Mutating a minibinder against a polymerase beta nucleotidyltransferase domain-containing protein from Ectothiorhodospiraceae

Target sequence: MILEMSDSPLATLLRTRLAEQDAVIAAYLFGSHARGEAGPDSDIDLAVLTTEPMSRSLLDPLARLEMDLSDTPGRRVDLVDLHSAPPDLVHRILRDGHLLLDRDPDRRAVFEVAARNAYFDVLPYLQEYRRGARSH

Starting binder: SELSDEELAAMWRAEAAEAIDEYGYASIRRVLRSRARRYPSWLPYDPERYARMAREYARRFRVLREAYVEWRRERGLPPR

The predicted pose of the binder on its target:
């Protein structure tokens, strides 16, 4: 099922612009806009999954997409590349984010399995890090 | 094959000049800063990856700034 915000002007705009990019397999809205807590100056937090990991160019297609989306009137977009994001952030996006675009459900499912495995690989270190930080 | 540091910087300079024409320096700088903010979170999991990414972003910012100075000079604008 598409996001509960499917009739939102923002969600419609973002979905339309994201769908214009053939390399984008899936996209999620997260952060304050996804929670309904955004103010007028809140950045739009988007996460995208692409067909390939980002290139080493200065302005890869995702950087250009972020600038194109941010030039939409009055909206700043912070775009997270799911290929390169840390495992705990990816876990939260997949758990709590609102799916805006799903062009290839099979490839998305493969990614989700890999992301879950990466998260569980680091989970014990996350727990130790949090205990260490709080014991000060 | 791998690009040398000089080849990568040359590629980025060409891209930066073109992108400054298309998007403007401020927009590019903001996007690069936003992306750079994501990668310090790797520190607890993979400090070598974090250090590598930090160095790569420092290089990108330097190349972008140099390209903007040149872009302004070519147009008769004061240095910034």
């Amino acid at each position: 099922m598409i996001l509960e915000m499917s009739d939102s002007p923002l969600a419609t705009l973002l979905r339309t612009r994201l769908a214009e990019q053939d390399a984008v397999i899936a996209a999620y809205l997260f952060g304050s806009h996804a929670r309904g807590e955004a103010g007028p100056d809140s950045d739009i937090d988007l996460a995208v999954l692409t067909t390939e990991p980002m290139s080493r160019s200065l302005l890869d297609p995702l950087a250009r997409l972020e600038m194109d989306l941010s030039d939409t009137p009055g909206r700043r977009v912070d775009l997270v590349d799911l290929h390169s994001a840390p495992p705990d952030l990816v876990h939260r996006i997949l758990r709590d984010g609102h799916l805006l675009l799903d062009r290839d459900p099979d490839r998305r499912a493969v990614f989700e399995v890999a992301a879950r495995n990466a998260y569980f690989d680091v989970l014990p270190y996350l727990q130790e890090y949090r205990r260490g930080a709080r014991s000060h | 094959s791998e690009l040398s540091d000089e080849e990568l910087a040359a590629m980025w300079r060409a891209e930066a000049a073109e992108a400054i024409d298309e998007y403007g320096y401020a927009s590019i700088r903001r996007v690069l800063r936003s992306r750079a903010r994501r990668y310090p979170s790797w520190l607890p999991y993979d400090p070598e990856r974090y250090a590598r990414m930090a160095r790569e972003y420092a290089r990108r910012f330097r190349v972008l700034r140099e390209a903007y100075v040149e872009w302004r000079r070519e147009r008769g604008l004061p240095p910034r």

All structures and outcomes here are computed predictions, untested by experiment.

Round 1 makes L8Y in the binder's first helix, where the leucine rests against target R56. Predicted affinity is compromised, and the starting design remains the incumbent. The variant cannot be placed reliably; the larger ring may fit poorly beside R56.

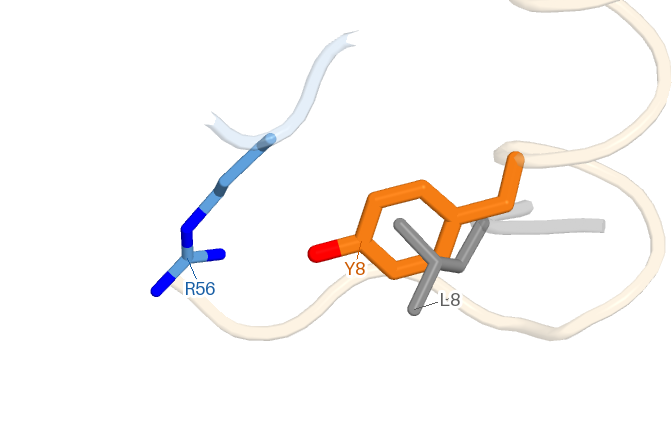
L8Y beside target R56, with the old side chain gray, the new one orange and target residues blue. These views use one predicted model apiece and draw its polar contacts as dashes; the text counts only contacts that most of the models share.

Round 2 pairs S34R and R37K in the second helix. S34 hydrogen bonds to target D78, while R37 has no steady partner. The pair favorably shifts predicted binding and enters the incumbent. R34 forms a salt bridge with target E66 and lies against D78, and K37 stays free. A positive charge plausibly suits this acidic patch, but neither mutation is tested alone.

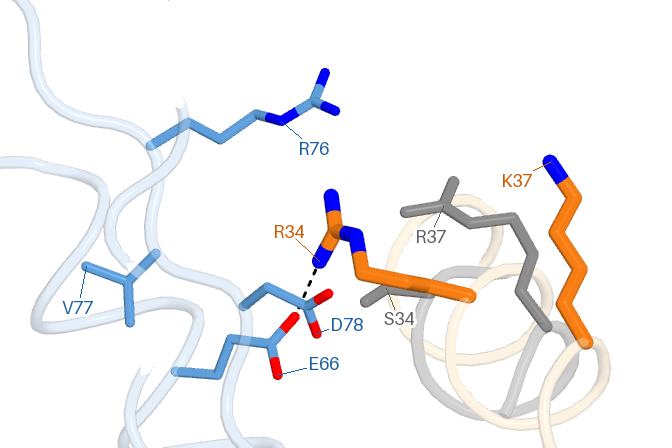
S34R and R37K with target E66, R76, V77 and D78.

Round 3 tries V31K, replacing a second-helix valine that nestles against target A63, E66 and M67. The mutation severely compromises predicted affinity and is dropped. No dependable pose emerges. A long, charged side chain is probably hard to accommodate in this close-packed spot.

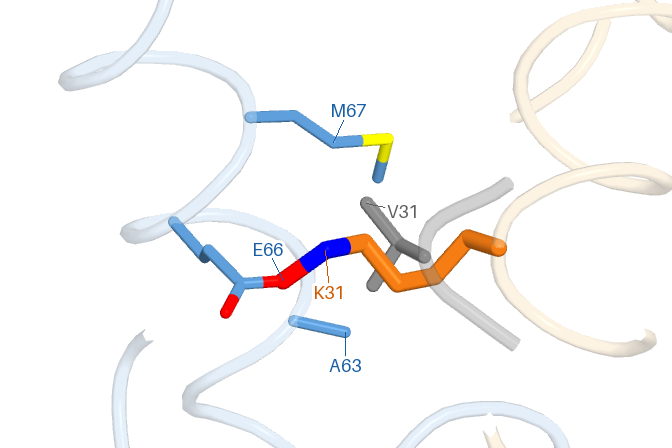
V31K with target A63, E66 and M67.

Round 4 makes R35Q, one helical turn along. The arginine packs against target L62 and A63, hydrogen bonds to the L62 backbone and pairs with E66. R35Q is expected to lower affinity and is not kept. The glutamine instead touches target D60 and hydrogen bonds to its backbone. Arginine's reach and charge together seem to matter here.

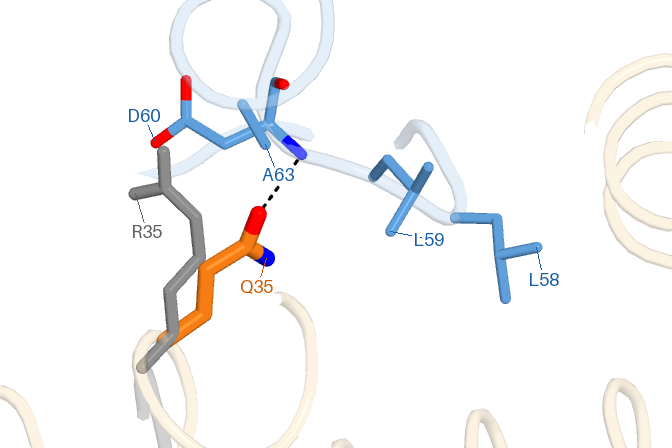
R35Q with target L58, L59, D60 and A63, the old binder laid onto the new pose.

Round 5 combines L3A and Y23H. L3, in the opening loop, grazes target R56; Y23, in the first helix, lies against target R64 and M67 and hydrogen bonds to D68. Modelled binding is impaired, so the incumbent stands. A3 has no lasting contact and H23 keeps only M67. The shorter ring's inability to reach D68 is a likely cause, though L3A may contribute.

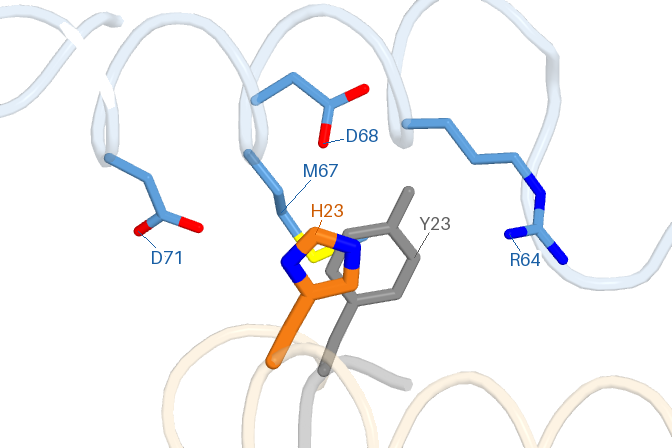
Y23H with target R64, M67, D68 and D71.

Round 6 tests R38F and W42L in the second helix. R38 pairs with target D78 and touches V80; W42 covers target S84 through P87 and hydrogen bonds to the S84 backbone. Predicted affinity is essentially unaltered, and neither is adopted. F38 settles against target V80, P86 and L89, while L42 loses steady contact. The new hydrophobic packing may offset the losses.

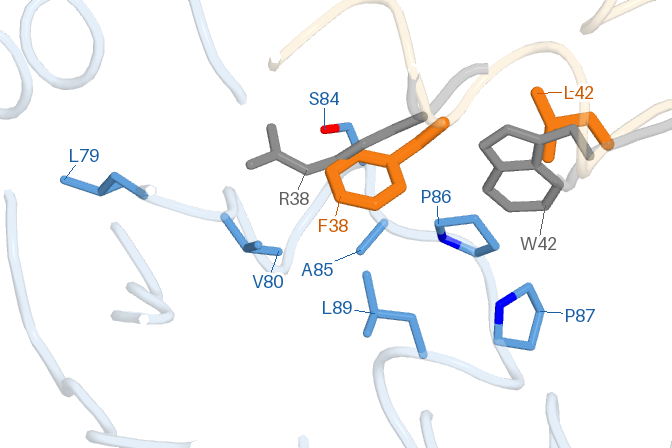
R38F and W42L with target L79, V80, S84, A85, P86, P87 and L89.

Round 7 makes R34S and R55E. R34 bridges to target E66 and leans on D78; R55, in the third helix, has no stable target contact. The pair leaves predicted binding about where it was, and the incumbent is retained. S34 only brushes E66 and D78, and E55 is unengaged. The salt bridge appears dispensable, which cautions against crediting R34 alone for round 2.

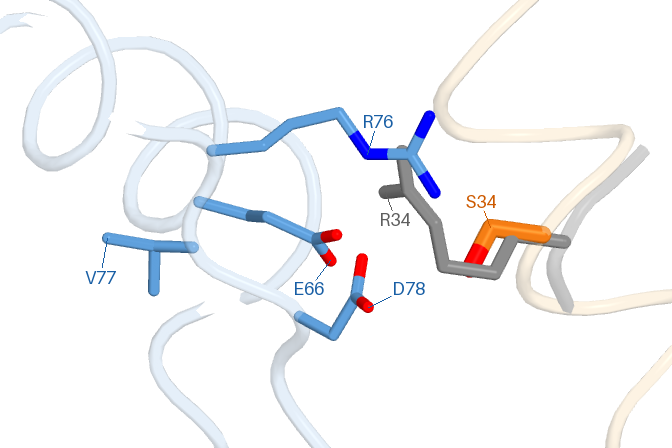
R34S with target E66, R76, V77 and D78.

Round 8 joins R35S with Y45M. R35 engages target L62, A63 and E66, and Y45, at the far end of the second helix, packs against target P87, V122 and L126. The mutations compromise predicted affinity and are discarded. M45 preserves the tyrosine's partners, whereas S35 holds on to none, making position 35 the likelier source of the loss.

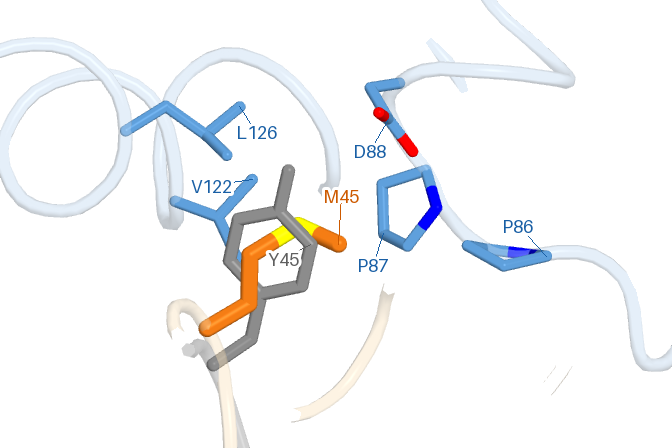
Y45M with target P86, P87, D88, V122 and L126.

Round 9 tries M11L and Y23L in the first helix. M11 skims target R56 and S57; Y23 contacts target R64, M67 and D68. The pair is expected to lower affinity sharply and is rejected. The model finds no convincing placement. Leucine cannot supply tyrosine's hydrogen bond, which may matter, but its effect is inseparable from that of M11L.

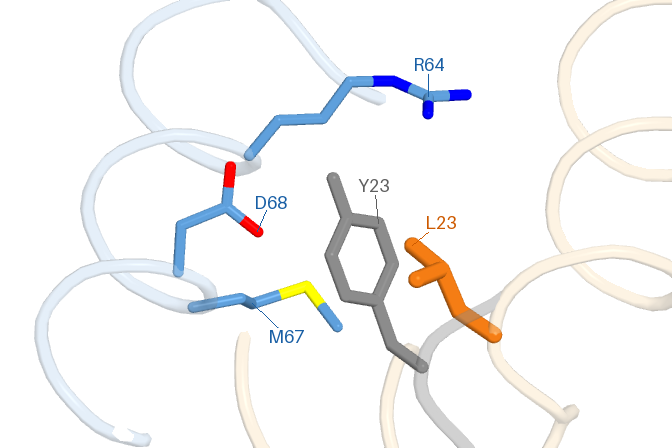
Y23L with target R64, M67 and D68.

Round 10 makes E22R and Y23V. E22 forms a salt bridge with target R64, next to where Y23 meets R64, M67 and D68. Modelled binding is greatly impaired, and the incumbent stays. The binding position becomes uncertain. R22 could repel R64, and valine lacks both ring and hydroxyl, so either mutation could be responsible.

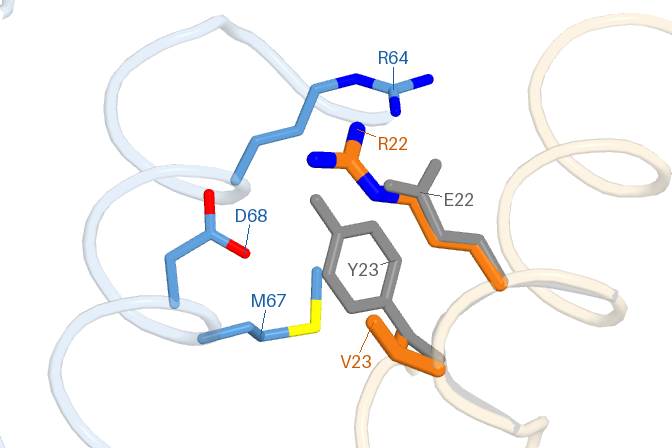
Y23V and E22R with target R64, M67 and D68, the variant laid onto the earlier design's pose.

Round 11 tests Y45I, where the tyrosine sits against target P87, V122 and L126. Predicted affinity is improved, and the variant becomes the incumbent. I45 keeps V122 and L126 but releases P87, and binder W42 loses its S84 backbone hydrogen bond and its contact with A85. The contacts alone do not explain the gain; a compact aliphatic side chain may simply fit this nonpolar patch better.

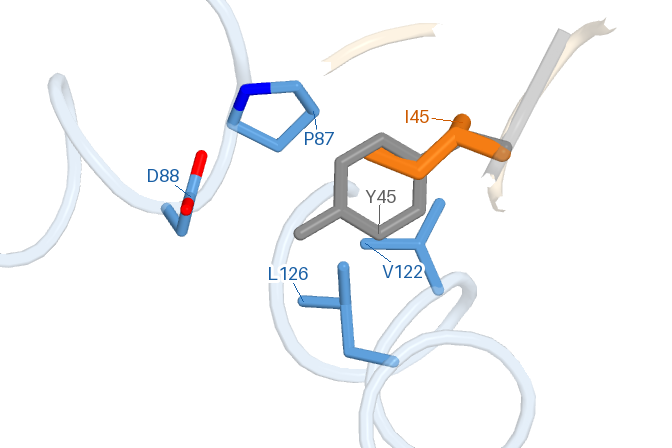
Y45I with target P87, D88, V122 and L126.

Round 12 combines Y23S and R38F. In the current model, Y23 lies on target R64 and M67, and R38 pairs with target D78 while touching V80 and P86. The combination unfavorably shifts predicted binding and is set aside. F38 again finds V80, P86 and L89, and binder R30 picks up D78. S23 loses contact, however, and the bridge from binder E22 to target R64 disappears. Since F38 is tolerated in round 6, suspicion falls on Y23S.

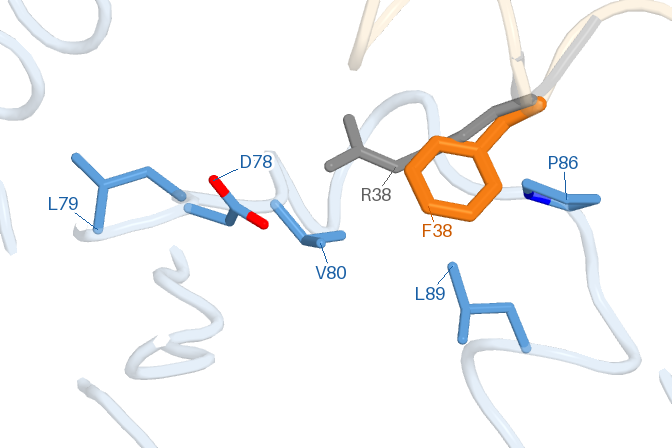
R38F with target D78, L79, V80, P86 and L89.

Round 13 makes R35T and R49Q. R35 now pairs with target D60 and touches A63; R49, in the third helix, grazes target S84. The mutations heavily compromise predicted affinity and are not carried forward. T35 hardly reaches D60 and Q49 has no steady partner. Binder R38 loses its bridge to D78, while W42 gains contact with target D88 and L126. Shortening residue 35 may unsettle the whole helix's placement.

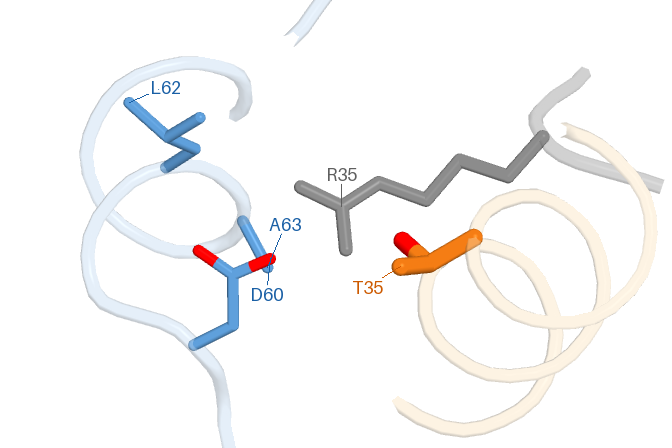
R35T with target D60, L62 and A63.

Round 14 pairs R30Q and R35K in the second helix. R30 sits near the like-charged target R76, and R35 contacts target D60 and A63. The pair is expected to lower affinity substantially, so the incumbent holds. No trustworthy pose results. Lysine keeps the charge but lacks arginine's broad hydrogen-bonding group, a possible explanation, although R30Q is not cleared.

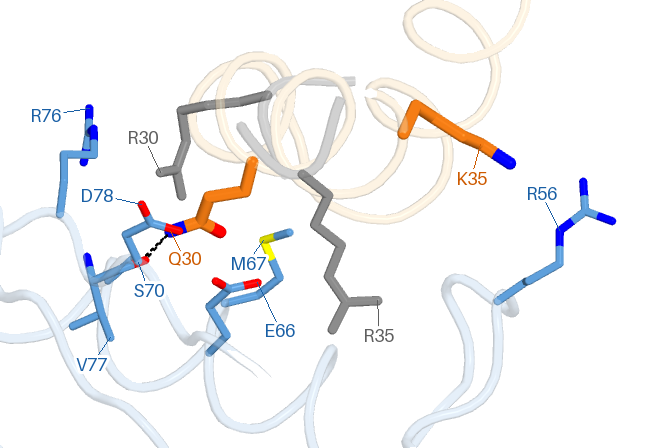
R30Q and R35K with target R56, E66, M67, S70, R76, V77 and D78.

Round 15 tries S27G and R59L. S27, early in the second helix, just brushes target M67, and R59, in the third, has no persistent target contact. Modelled binding is improved, and both join the incumbent. G27 still only brushes M67 and binder L59 stays unengaged, so the contacts explain neither the gain nor which mutation provides it.

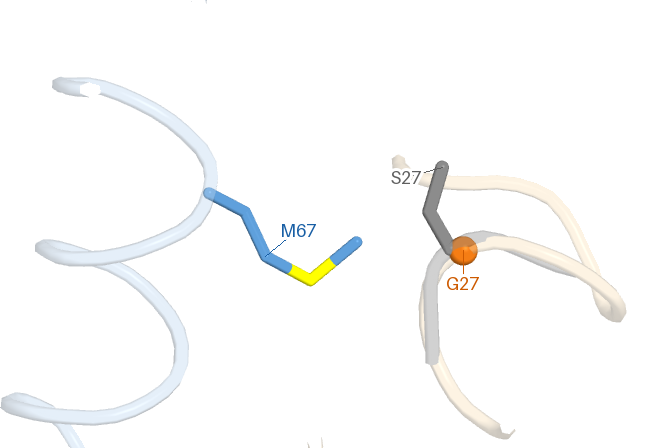
S27G with target M67.

Round 16 makes V31N and R34K. V31 packs against target A63, E66 and M67; R34 now bridges to target D43 and rests on D78. Predicted affinity is about unchanged, and the incumbent is kept. N31 hydrogen bonds to E66 and still touches M67, while K34 pairs with E66 and D78 and hydrogen bonds to the target V77 backbone. Set beside round 3, this suggests that position 31 tolerates polarity in a short side chain, at least alongside K34.

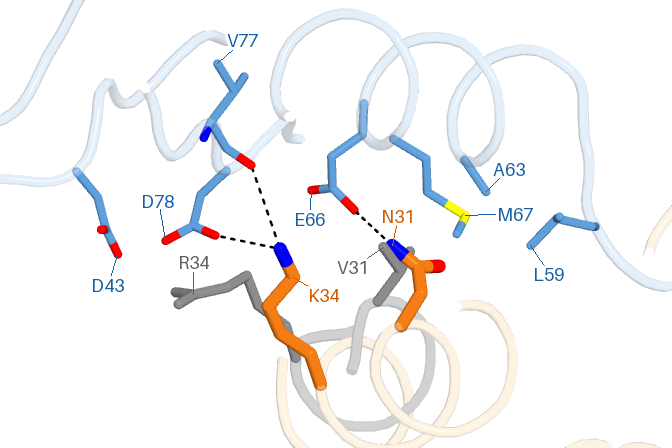
V31N and R34K with target D43, L59, A63, E66, M67, V77 and D78.

The best design is the round 15 incumbent, carrying S27G, S34R, R37K, Y45I and R59L. It is predicted to bind far better than the start, with a confidently modelled interface.

Final binder: SELSDEELAAMWRAEAAEAIDEYGYAGIRRVLRRRAKRYPSWLPIDPERYARMAREYALRFRVLREAYVEWRRERGLPPR

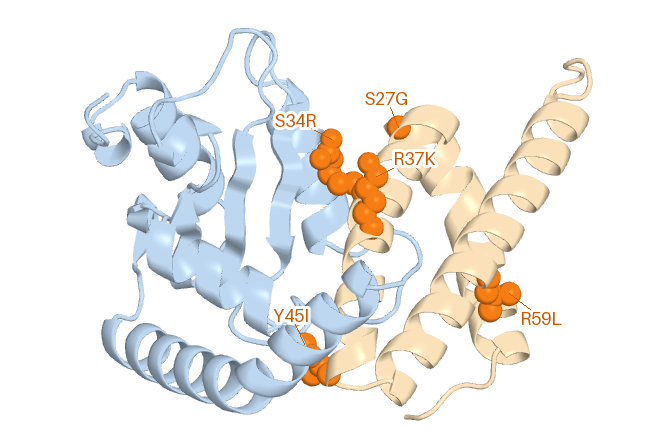
The final complex, with the target pale blue, the binder pale orange and side chains that differ from the start as orange spheres.

For this target, the predictions favor arginine at binder position 35, near target D60 and A63, and a short side chain such as valine at 31, against target A63, E66 and M67. They favor tyrosine at 23, spanning target R64, M67 and D68, although its replacements are only tested in pairs, with glutamate at 22 to meet R64. Isoleucine is preferred to tyrosine at 45, on target V122 and L126, and leucine to tyrosine at 8, beside target R56. Binder W12, E15, E56 and R60 hold the target's R56 to L58 loop but are never varied. Positions 34, 38 and 42 appear more forgiving in the combinations tried. The predictions argue against lysine at 31, a larger ring at 8, and giving up Y23 or R35.